A site that mixes lysine and arginine side chains with small polar residues and exposed backbone poses a double problem: a binder must accommodate the charges and replace the hydrogen bonds that water would otherwise make. Here the site belongs to an acyl-CoA thioesterase from Tissierellia bacterium, and the binder is an antibody Fv. All structures and outcomes come from computation, not from experiment.

Target sequence: MIYQTTIEPRYAETDQMGIIYHANYIVWFEIARTKLMDIMDFDYAQVEAKGFFFPVLRMEARYHKPAVYGRAVSVSCLIPKYTGVRICYEYEVRDKATNELLVTGYSESGVTDKTMRVTNLARAYPEFDAAIREYRDKCLAYKQKKASE

Starting design: VH: DVQLQESGPSLVKPSQTLSLTCSVTGDIDVILDLSWIRKFPGNRLEYMGYVDQEGKTNYNPSLKSRISITRDTSKNQYYLDLNSVTTEDTATYYCANLPGPYWGQGTLVTVSA VL: DIVLTQSPATLSVTPGNSVSLSCRASQSVYPYLHWYQQKSHESPRLLIKAATTRMSGIPSRFSGSGSGTDFTLSINSVETEDFGMYFCQQVNSLPYTFGGGTKLEIK

The predicted pose of the binder on its target:
Amino acid sequence: MIYQTTIEPRYAETDQMGIIYHANYIVWFEIARTKLMDIMDFDYAQVEAKGFFFPVLRMEARYHKPAVYGRAVSVSCLIPKYTGVRICYEYEVRDKATNELLVTGYSESGVTDKTMRVTNLARAYPEFDAAIREYRDKCLAYKQKKASE
Amino acid sequence: DVQLQESGPSLVKPSQTLSLTCSVTGDIDVILDLSWIRKFPGNRLEYMGYVDQEGKTNYNPSLKSRISITRDTSKNQYYLDLNSVTTEDTATYYCANLPGPYWGQGTLVTVSA
Amino acid sequence: DIVLTQSPATLSVTPGNSVSLSCRASQSVYPYLHWYQQKSHESPRLLIKAATTRMSGIPSRFSGSGSGTDFTLSINSVETEDFGMYFCQQVNSLPYTFGGGTKLEIK
Repeated sequence: MIYQTTIEPRYAETDQMGIIYHANYIVWFEIARTKLMDIMDFDYAQVEAKGFFFPVLRMEARYHKPAVYGRAVSVSCLIPKYTGVRICYEYEVRDKATNELLVTGYSESGVTDKTMRVTNLARAYPEFDAAIREYRDKCLAYKQKKASE
Repeated sequence: DVQLQESGPSLVKPSQTLSLTCSVTGDIDVILDLSWIRKFPGNRLEYMGYVDQEGKTNYNPSLKSRISITRDTSKNQYYLDLNSVTTEDTATYYCANLPGPYWGQGTLVTVSA
Repeated sequence: DIVLTQSPATLSVTPGNSVSLSCRASQSVYPYLHWYQQKSHESPRLLIKAATTRMSGIPSRFSGSGSGTDFTLSINSVETEDFGMYFCQQVNSLPYTFGGGTKLEIK
């Protein structure tokens, strides 16, 4: 199965309508992305200490149904595409207990050094490059299986 | 195609720890969370708790001082430990995904002297 | 804890007839209620999630309805394969809880 994390929406994350304010899903995407790196044994602090950085270049969200305070959600994070210099992510936010789809998202990150110059992980950090490609392959297999349902 | 199967002793003495294993085979990538549920004599079902992909747990408060749910991802196995059992813990124990179409076949555990 | 009360405890029906099974919650749980079937010597099978959503592979003769605290599983034209136990489960609040079950048996 693809990676996902549980998030318990907080009262402070709600808007005046009583639903989760739309910008907070971007924060939830980041949480899922960061934890994915931890699961791969390449946490963000370790990778940054080696001089590699991942500026977000594009962020998108589509809101199908609102998340609400009091309902735990699962946030999944897929890597459908990776080039060594660019990582694309896909996100889904689902009610944890019913698996109902609430929000979908997409982001692109570059791979750079601390001065924002493009860096290729395949050359400069082959262990991490291999881990990302392995997860991408699992994600592509998962998406094929789901599409055939 | 995913299969869940419970294993462990069918008889446990009072005051001991009940320990069960849930083994996952087939397309193991579809199992994100693993829950334990038990069915008492008389058809009463009780949700015991779950462990997620990150090893985080949530336990039924009625059991929280006695229950431990853990996982071993290298073996694709999940474990239930229930401490200090009594005859009231006699039940059929199931593992299942959350929320899921996948359930184990169940294993009857009798707590008796 | 949220208590789910299922009625009747046993329901006898002739195949071909339609039945309704009741699940009443001690507080509002809509739509966070699931329905399971359990046949002898089998594990539970999820029929309906979130009060009304029929799971893939479940025959269309099964349907779920309800609001607030009152929920119904309907089986139109019961078939012999439908006999067994039926349980509701709320997933509105932890700890999740189950109803006591309804046994559907041949008349």

Numbering runs sequentially along each chain. Binder residues are labelled VH or VL, and unlabelled residues belong to the target. Each variant is built on and compared with the reference, the best design so far.

The first variant changes VH leucine 32 to alanine, VH aspartate 33 to lysine and VL tyrosine 32 to tryptophan. The leucine has no steady target contact, the aspartate forms a salt bridge with Lys96, and the tyrosine rests against Arg71 and Thr98. The variant ranks far lower and has no reliable pose. Repulsion between the new lysine and Lys96 is plausible, though the mutations cannot be judged separately.

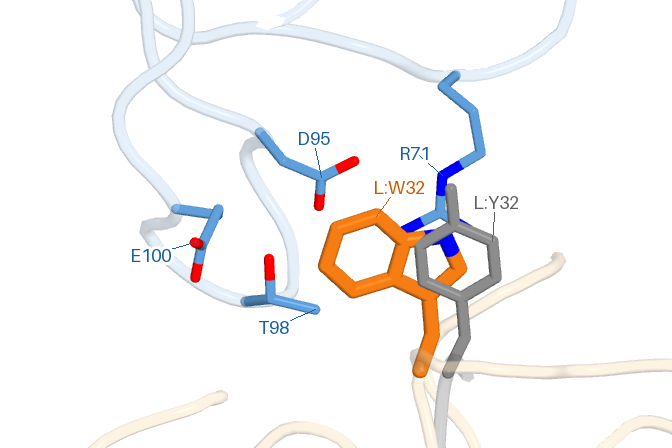
VL tyrosine 32 to tryptophan, laid onto the reference pose near Arg71 and Thr98, with the old side chain gray, the new one orange and target residues blue. Here and below, any dashes link polar atoms that lie close in one sampled model; the text follows the consensus of the predictions, so the two can differ.

Next come VH aspartate 29 to isoleucine, VH glutamate 54 to valine and VL histidine 34 to phenylalanine. The aspartate hydrogen-bonds to the Met1 backbone, the glutamate bonds to Tyr3 and Thr5 and pairs with Lys35, and the histidine bonds to the Ala97 backbone beside Thr98. This is a much poorer predicted binder, with no dependable placement. None of the replacement side chains can hydrogen-bond, which may leave polar target groups without partners.

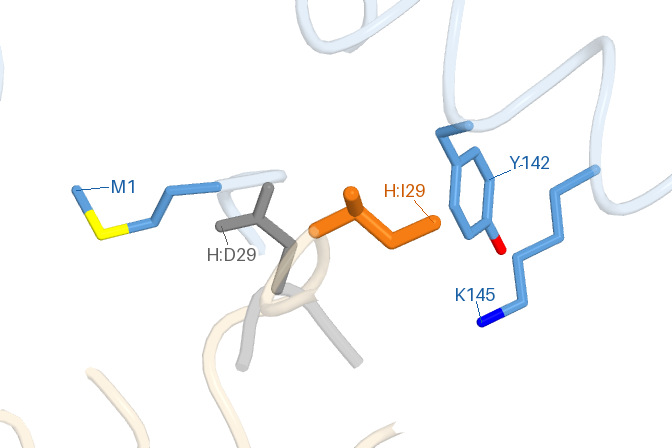
VH aspartate 29 to isoleucine, with Met1, Tyr142 and Lys145.

VH glutamate 54 to aspartate shortens the CDR-H2 acid that reaches Tyr3, Thr5 and Lys35. The mutation is predicted to strengthen binding and becomes the reference. VH Asp54 keeps Thr5 and the Lys35 salt bridge, and trades the Tyr3 bond for one to the Thr6 backbone. VH Val30 now touches Gln4, and VH Lys56 no longer sits near the like-charged Lys35. The shorter acid probably lets the loop settle more comfortably against this strand.

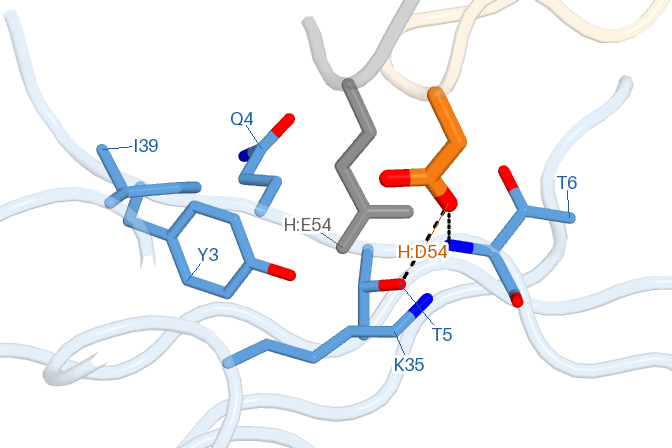
VH glutamate 54 to aspartate, with Tyr3, Thr5, Thr6 and Lys35.

The fourth variant combines VH isoleucine 28 to asparagine, VH aspartate 54 to serine and VL tyrosine 32 to tryptophan. The old residues contact, respectively, Met1; Thr5, Thr6 and Lys35; and Arg71 and Thr98. It ranks far below the reference, and its position on the target is uncertain. Serine cannot form the Lys35 salt bridge, but either other mutation could also contribute.

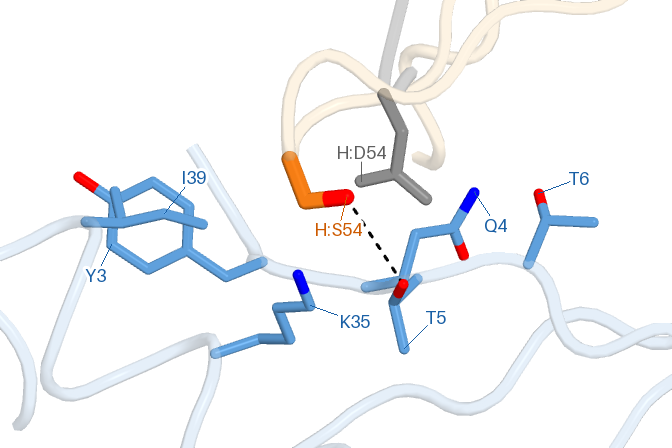
VH aspartate 54 to serine, with Thr5, Thr6 and Lys35.

VH proline 99 to threonine, VL tyrosine 32 to arginine and VL valine 91 to phenylalanine all act on one patch. The proline lies against Ala97 and Thr98, the tyrosine against Arg71 and Thr98, and the valine touches Ala97 while its backbone bonds to Arg71. Together they are predicted to weaken binding greatly, and no clear pose emerges. Added positive charge beside Arg71 and added bulk beside Ala97 are both possible causes.

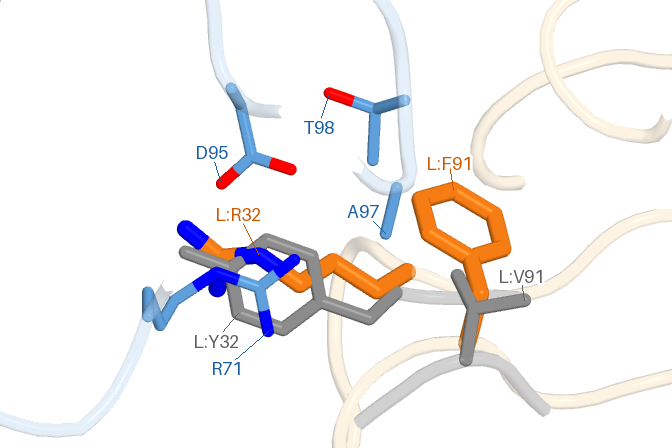
VL tyrosine 32 to arginine and VL valine 91 to phenylalanine, with Arg71, Ala97 and Thr98.

VL lysine 49 to histidine alters a framework residue that hydrogen-bonds to the Thr98 backbone. The variant ranks much lower and cannot be placed with confidence. Histidine can also donate a hydrogen bond, so the known contacts do not explain the drop.

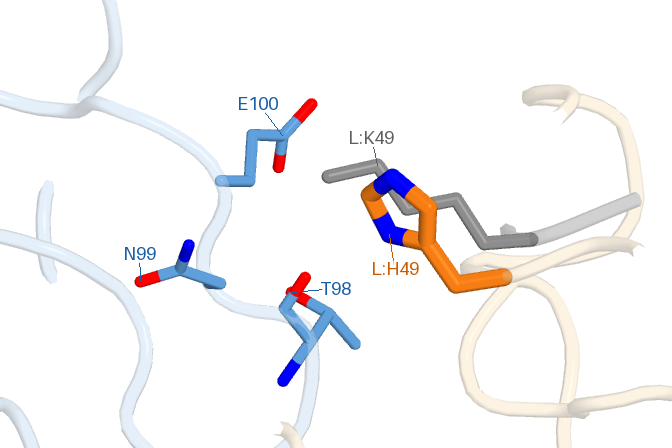
VL lysine 49 to histidine, with Thr98, Asn99 and Glu100.

Another variant changes VH aspartate 27 to isoleucine, VH aspartate 33 to asparagine and VH leucine 98 to methionine. The aspartates form salt bridges with Lys145 and Lys96, respectively, and the leucine only grazes Lys96. The result is a far poorer predicted binder without a trustworthy pose. Leaving both lysines without these acidic partners is a likely cost, though it is not isolated.

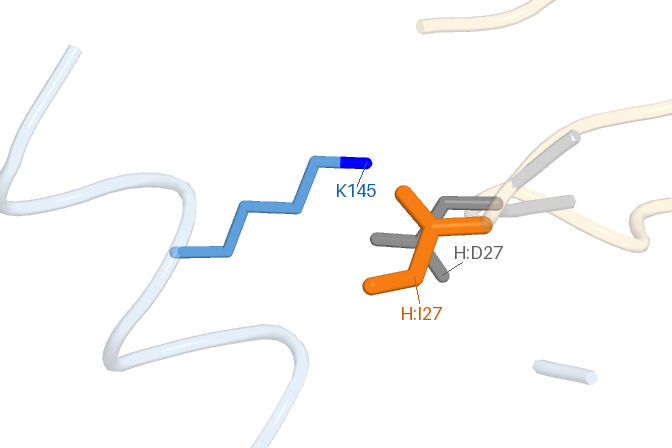
VH aspartate 27 to isoleucine, laid onto the reference pose beside Lys145.

The eighth variant carries VH isoleucine 28 to threonine, VH aspartate 54 to glutamate and VH leucine 98 to asparagine. The isoleucine leans on Met1, the aspartate engages Thr5, Thr6 and Lys35, and the leucine brushes Lys96. It ranks lower. VH Thr28 hardly reaches Met1, VH Asn98 only skims Lys96 and Ala97, and VH Glu54 resumes its original contacts. CDR-H1 also loses its packing on Tyr142 and Gln4. This fits the earlier preference for the shorter acid, although the other mutations may share the cost.

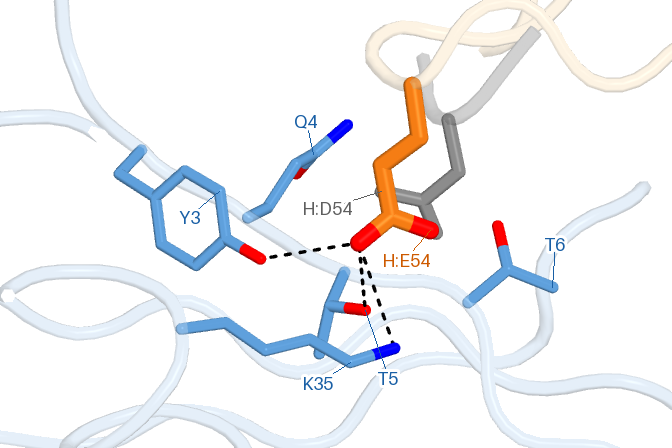
VH aspartate 54 to glutamate, with Tyr3, Thr5, Thr6 and Lys35.

VH glutamine 53 to leucine replaces a CDR-H2 residue that lies against Gln4. Predicted binding weakens sharply, and the pose becomes uncertain. The glutamine bonds to the Gln4 backbone in the starting design, so a polar tip may suit this strand better than a hydrocarbon.

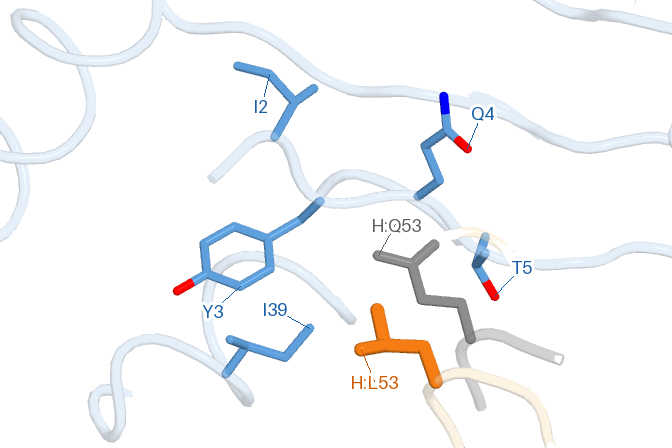
VH glutamine 53 to leucine, with Ile2, Tyr3, Gln4 and Thr5.

VH aspartate 33 to glutamate lengthens the acid that packs and pairs with Lys96. This variant ranks far lower, with no convincing pose. Since the charge is unchanged, the position probably has little tolerance for extra length.

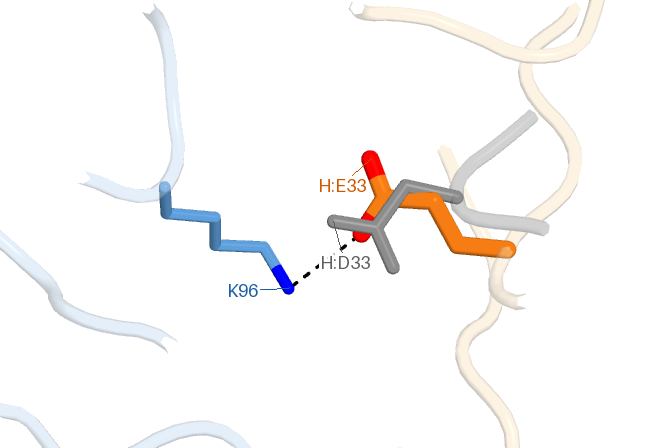
VH aspartate 33 to glutamate, with Lys96.

The next combination is VH aspartate 29 to asparagine, VL lysine 49 to histidine and VL asparagine 92 to tyrosine. In the reference, the aspartate pairs with Lys145, touches Tyr142 and shares a backbone hydrogen bond with Ile2. The lysine bonds to the Thr98 backbone, and the asparagine's backbone bonds to Arg71. The variant is a much better predicted binder and becomes the reference, with all three mutations carried forward.

VH Asn29 now rests on Lys138, while both VL positions keep their bonds. CDR-H1 rearranges: VH Ile28 and VH Val30 make backbone-to-backbone bonds with Met1 and Ile2, and VH Ile31 shifts from Met1 to Ile2. This strand-like pairing may underlie the gain, but no single mutation can be credited. VL His49, so costly alone, evidently behaves differently in this company.

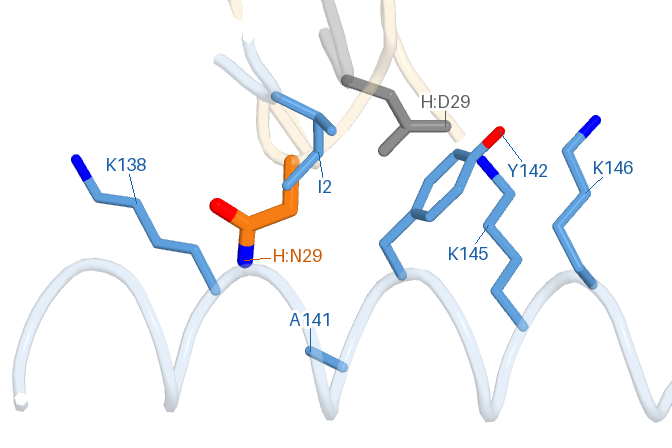
VH aspartate 29 to asparagine, with Ile2, Lys138, Tyr142 and Lys145.

VH aspartate 27 to glutamine neutralizes a residue that forms a salt bridge with Lys145. The variant falls far down the ranking and lacks a reliable pose. Together with the earlier isoleucine variant, this suggests that the position needs its negative charge.

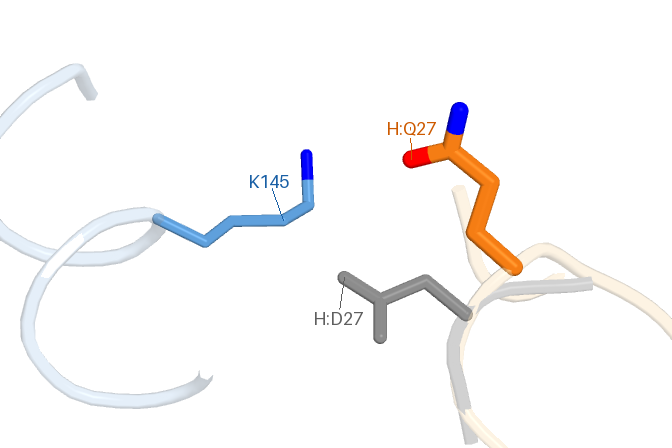
VH aspartate 27 to glutamine, with Lys145.

VH asparagine 29 to methionine is combined with VL tyrosine 32 to asparagine and VL alanine 50 to threonine. The old side chains touch, respectively, Lys138; Arg71 and Thr98; and Thr98 and Glu100. The set is predicted to weaken binding greatly, and its placement is unresolved. Lost aromatic packing or crowding around Thr98 could be responsible, as could the methionine.

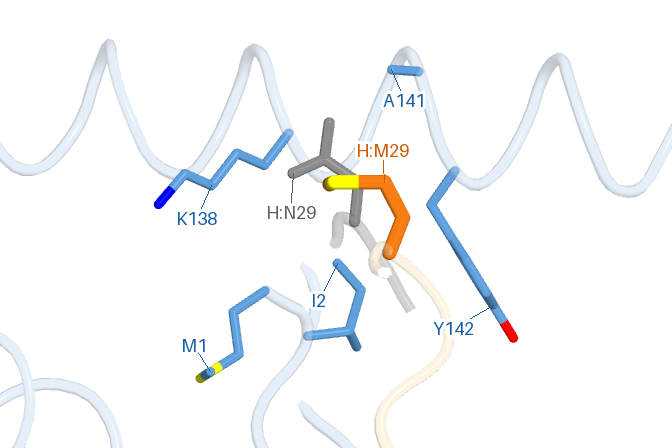
VH asparagine 29 to methionine, with Ile2, Lys138 and Tyr142.

VH asparagine 29 to phenylalanine changes only the residue lying on Lys138. It gives a far poorer predicted binder, with no settled pose. Isoleucine and methionine here also appear only in much poorer variants, so a small polar residue probably suits this spot beside the target's helix.

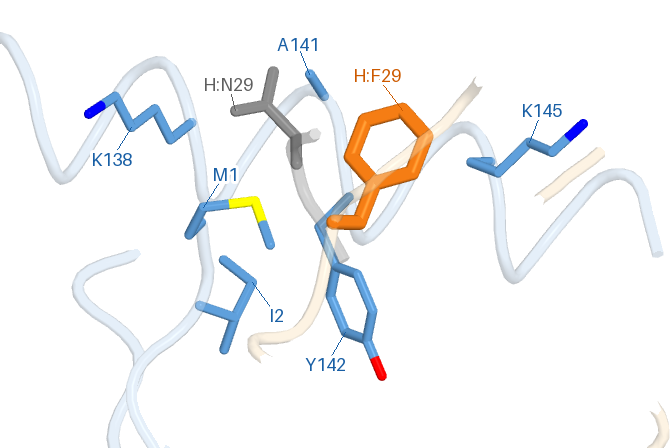
VH asparagine 29 to phenylalanine, with Ile2, Lys138 and Tyr142.

VL histidine 49 to lysine restores the original residue where histidine bonds to the Thr98 backbone. The variant ranks much lower. Lysine makes the same bond, but VH Asn29 leaves Lys138, and VH Val30 and VH Ile31 lose their contacts with Ile2. Histidine therefore matters in this background, perhaps by favoring an orientation of the Fv that lets CDR-H1 pair with the target.

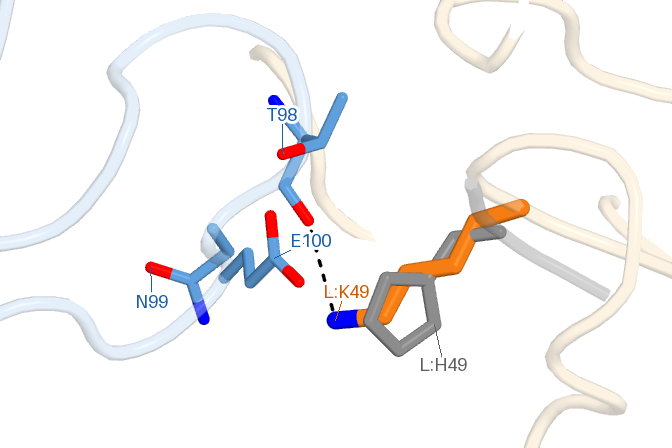
VL histidine 49 to lysine, with Thr98, Asn99 and Glu100.

VH aspartate 54 to histidine replaces an acid that, in this reference, bonds to Tyr3 and Thr5 and pairs with Lys35. Predicted binding is far weaker, and the pose is in doubt. As with valine and serine, the missing negative charge is a likely reason, and the ring may also crowd the strand.

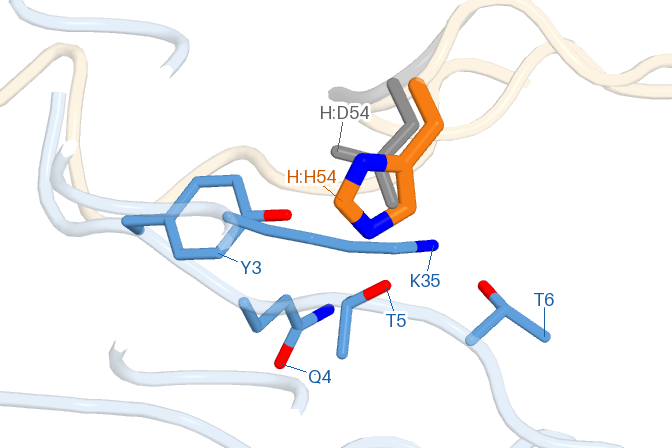
VH aspartate 54 to histidine, laid onto the reference pose near Tyr3, Thr5 and Lys35.

The best design overall comes from the eleventh variant and carries VH Asn29, VH Asp54, VL His49 and VL Tyr92. It ranks far above the start, and its interface is predicted with confidence.

Final design: VH: DVQLQESGPSLVKPSQTLSLTCSVTGDINVILDLSWIRKFPGNRLEYMGYVDQDGKTNYNPSLKSRISITRDTSKNQYYLDLNSVTTEDTATYYCANLPGPYWGQGTLVTVSA VL: DIVLTQSPATLSVTPGNSVSLSCRASQSVYPYLHWYQQKSHESPRLLIHAATTRMSGIPSRFSGSGSGTDFTLSINSVETEDFGMYFCQQVYSLPYTFGGGTKLEIK

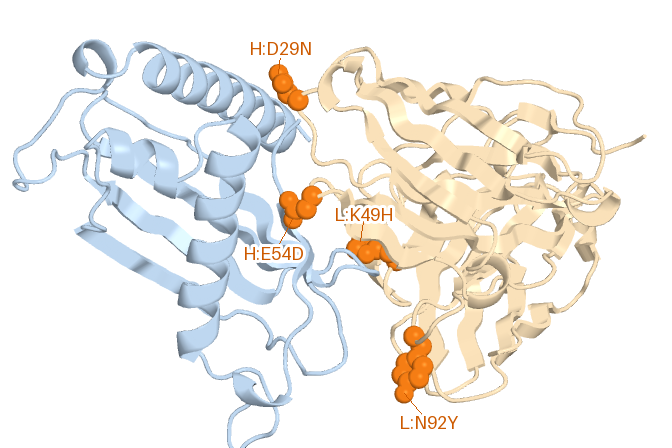
The whole final complex, with the target pale blue, the binder pale orange and side chains that differ from the start as orange spheres.

For this target, the predictions favor short acids facing its lysines: VH Asp27 at Lys145, VH Asp33 at Lys96 and VH Asp54 at Lys35. They favor CDR-H1 backbone pairing with Met1 and Ile2, a small polar residue at VH 29, and glutamine at VH 53 along the N-terminal strand.

Around Arg71, Ala97 and Thr98, the favored design retains VL Tyr32, VL His34, VL Ala50 and VL Val91, although these are only ever mutated in combinations. VL His49 is favored alongside VH Asn29 and VL Tyr92, so these are best kept together. The predictions argue against neutralizing the three acids, lengthening those at VH 33 and VH 54, and placing hydrophobic side chains at VH 29 or VH 53.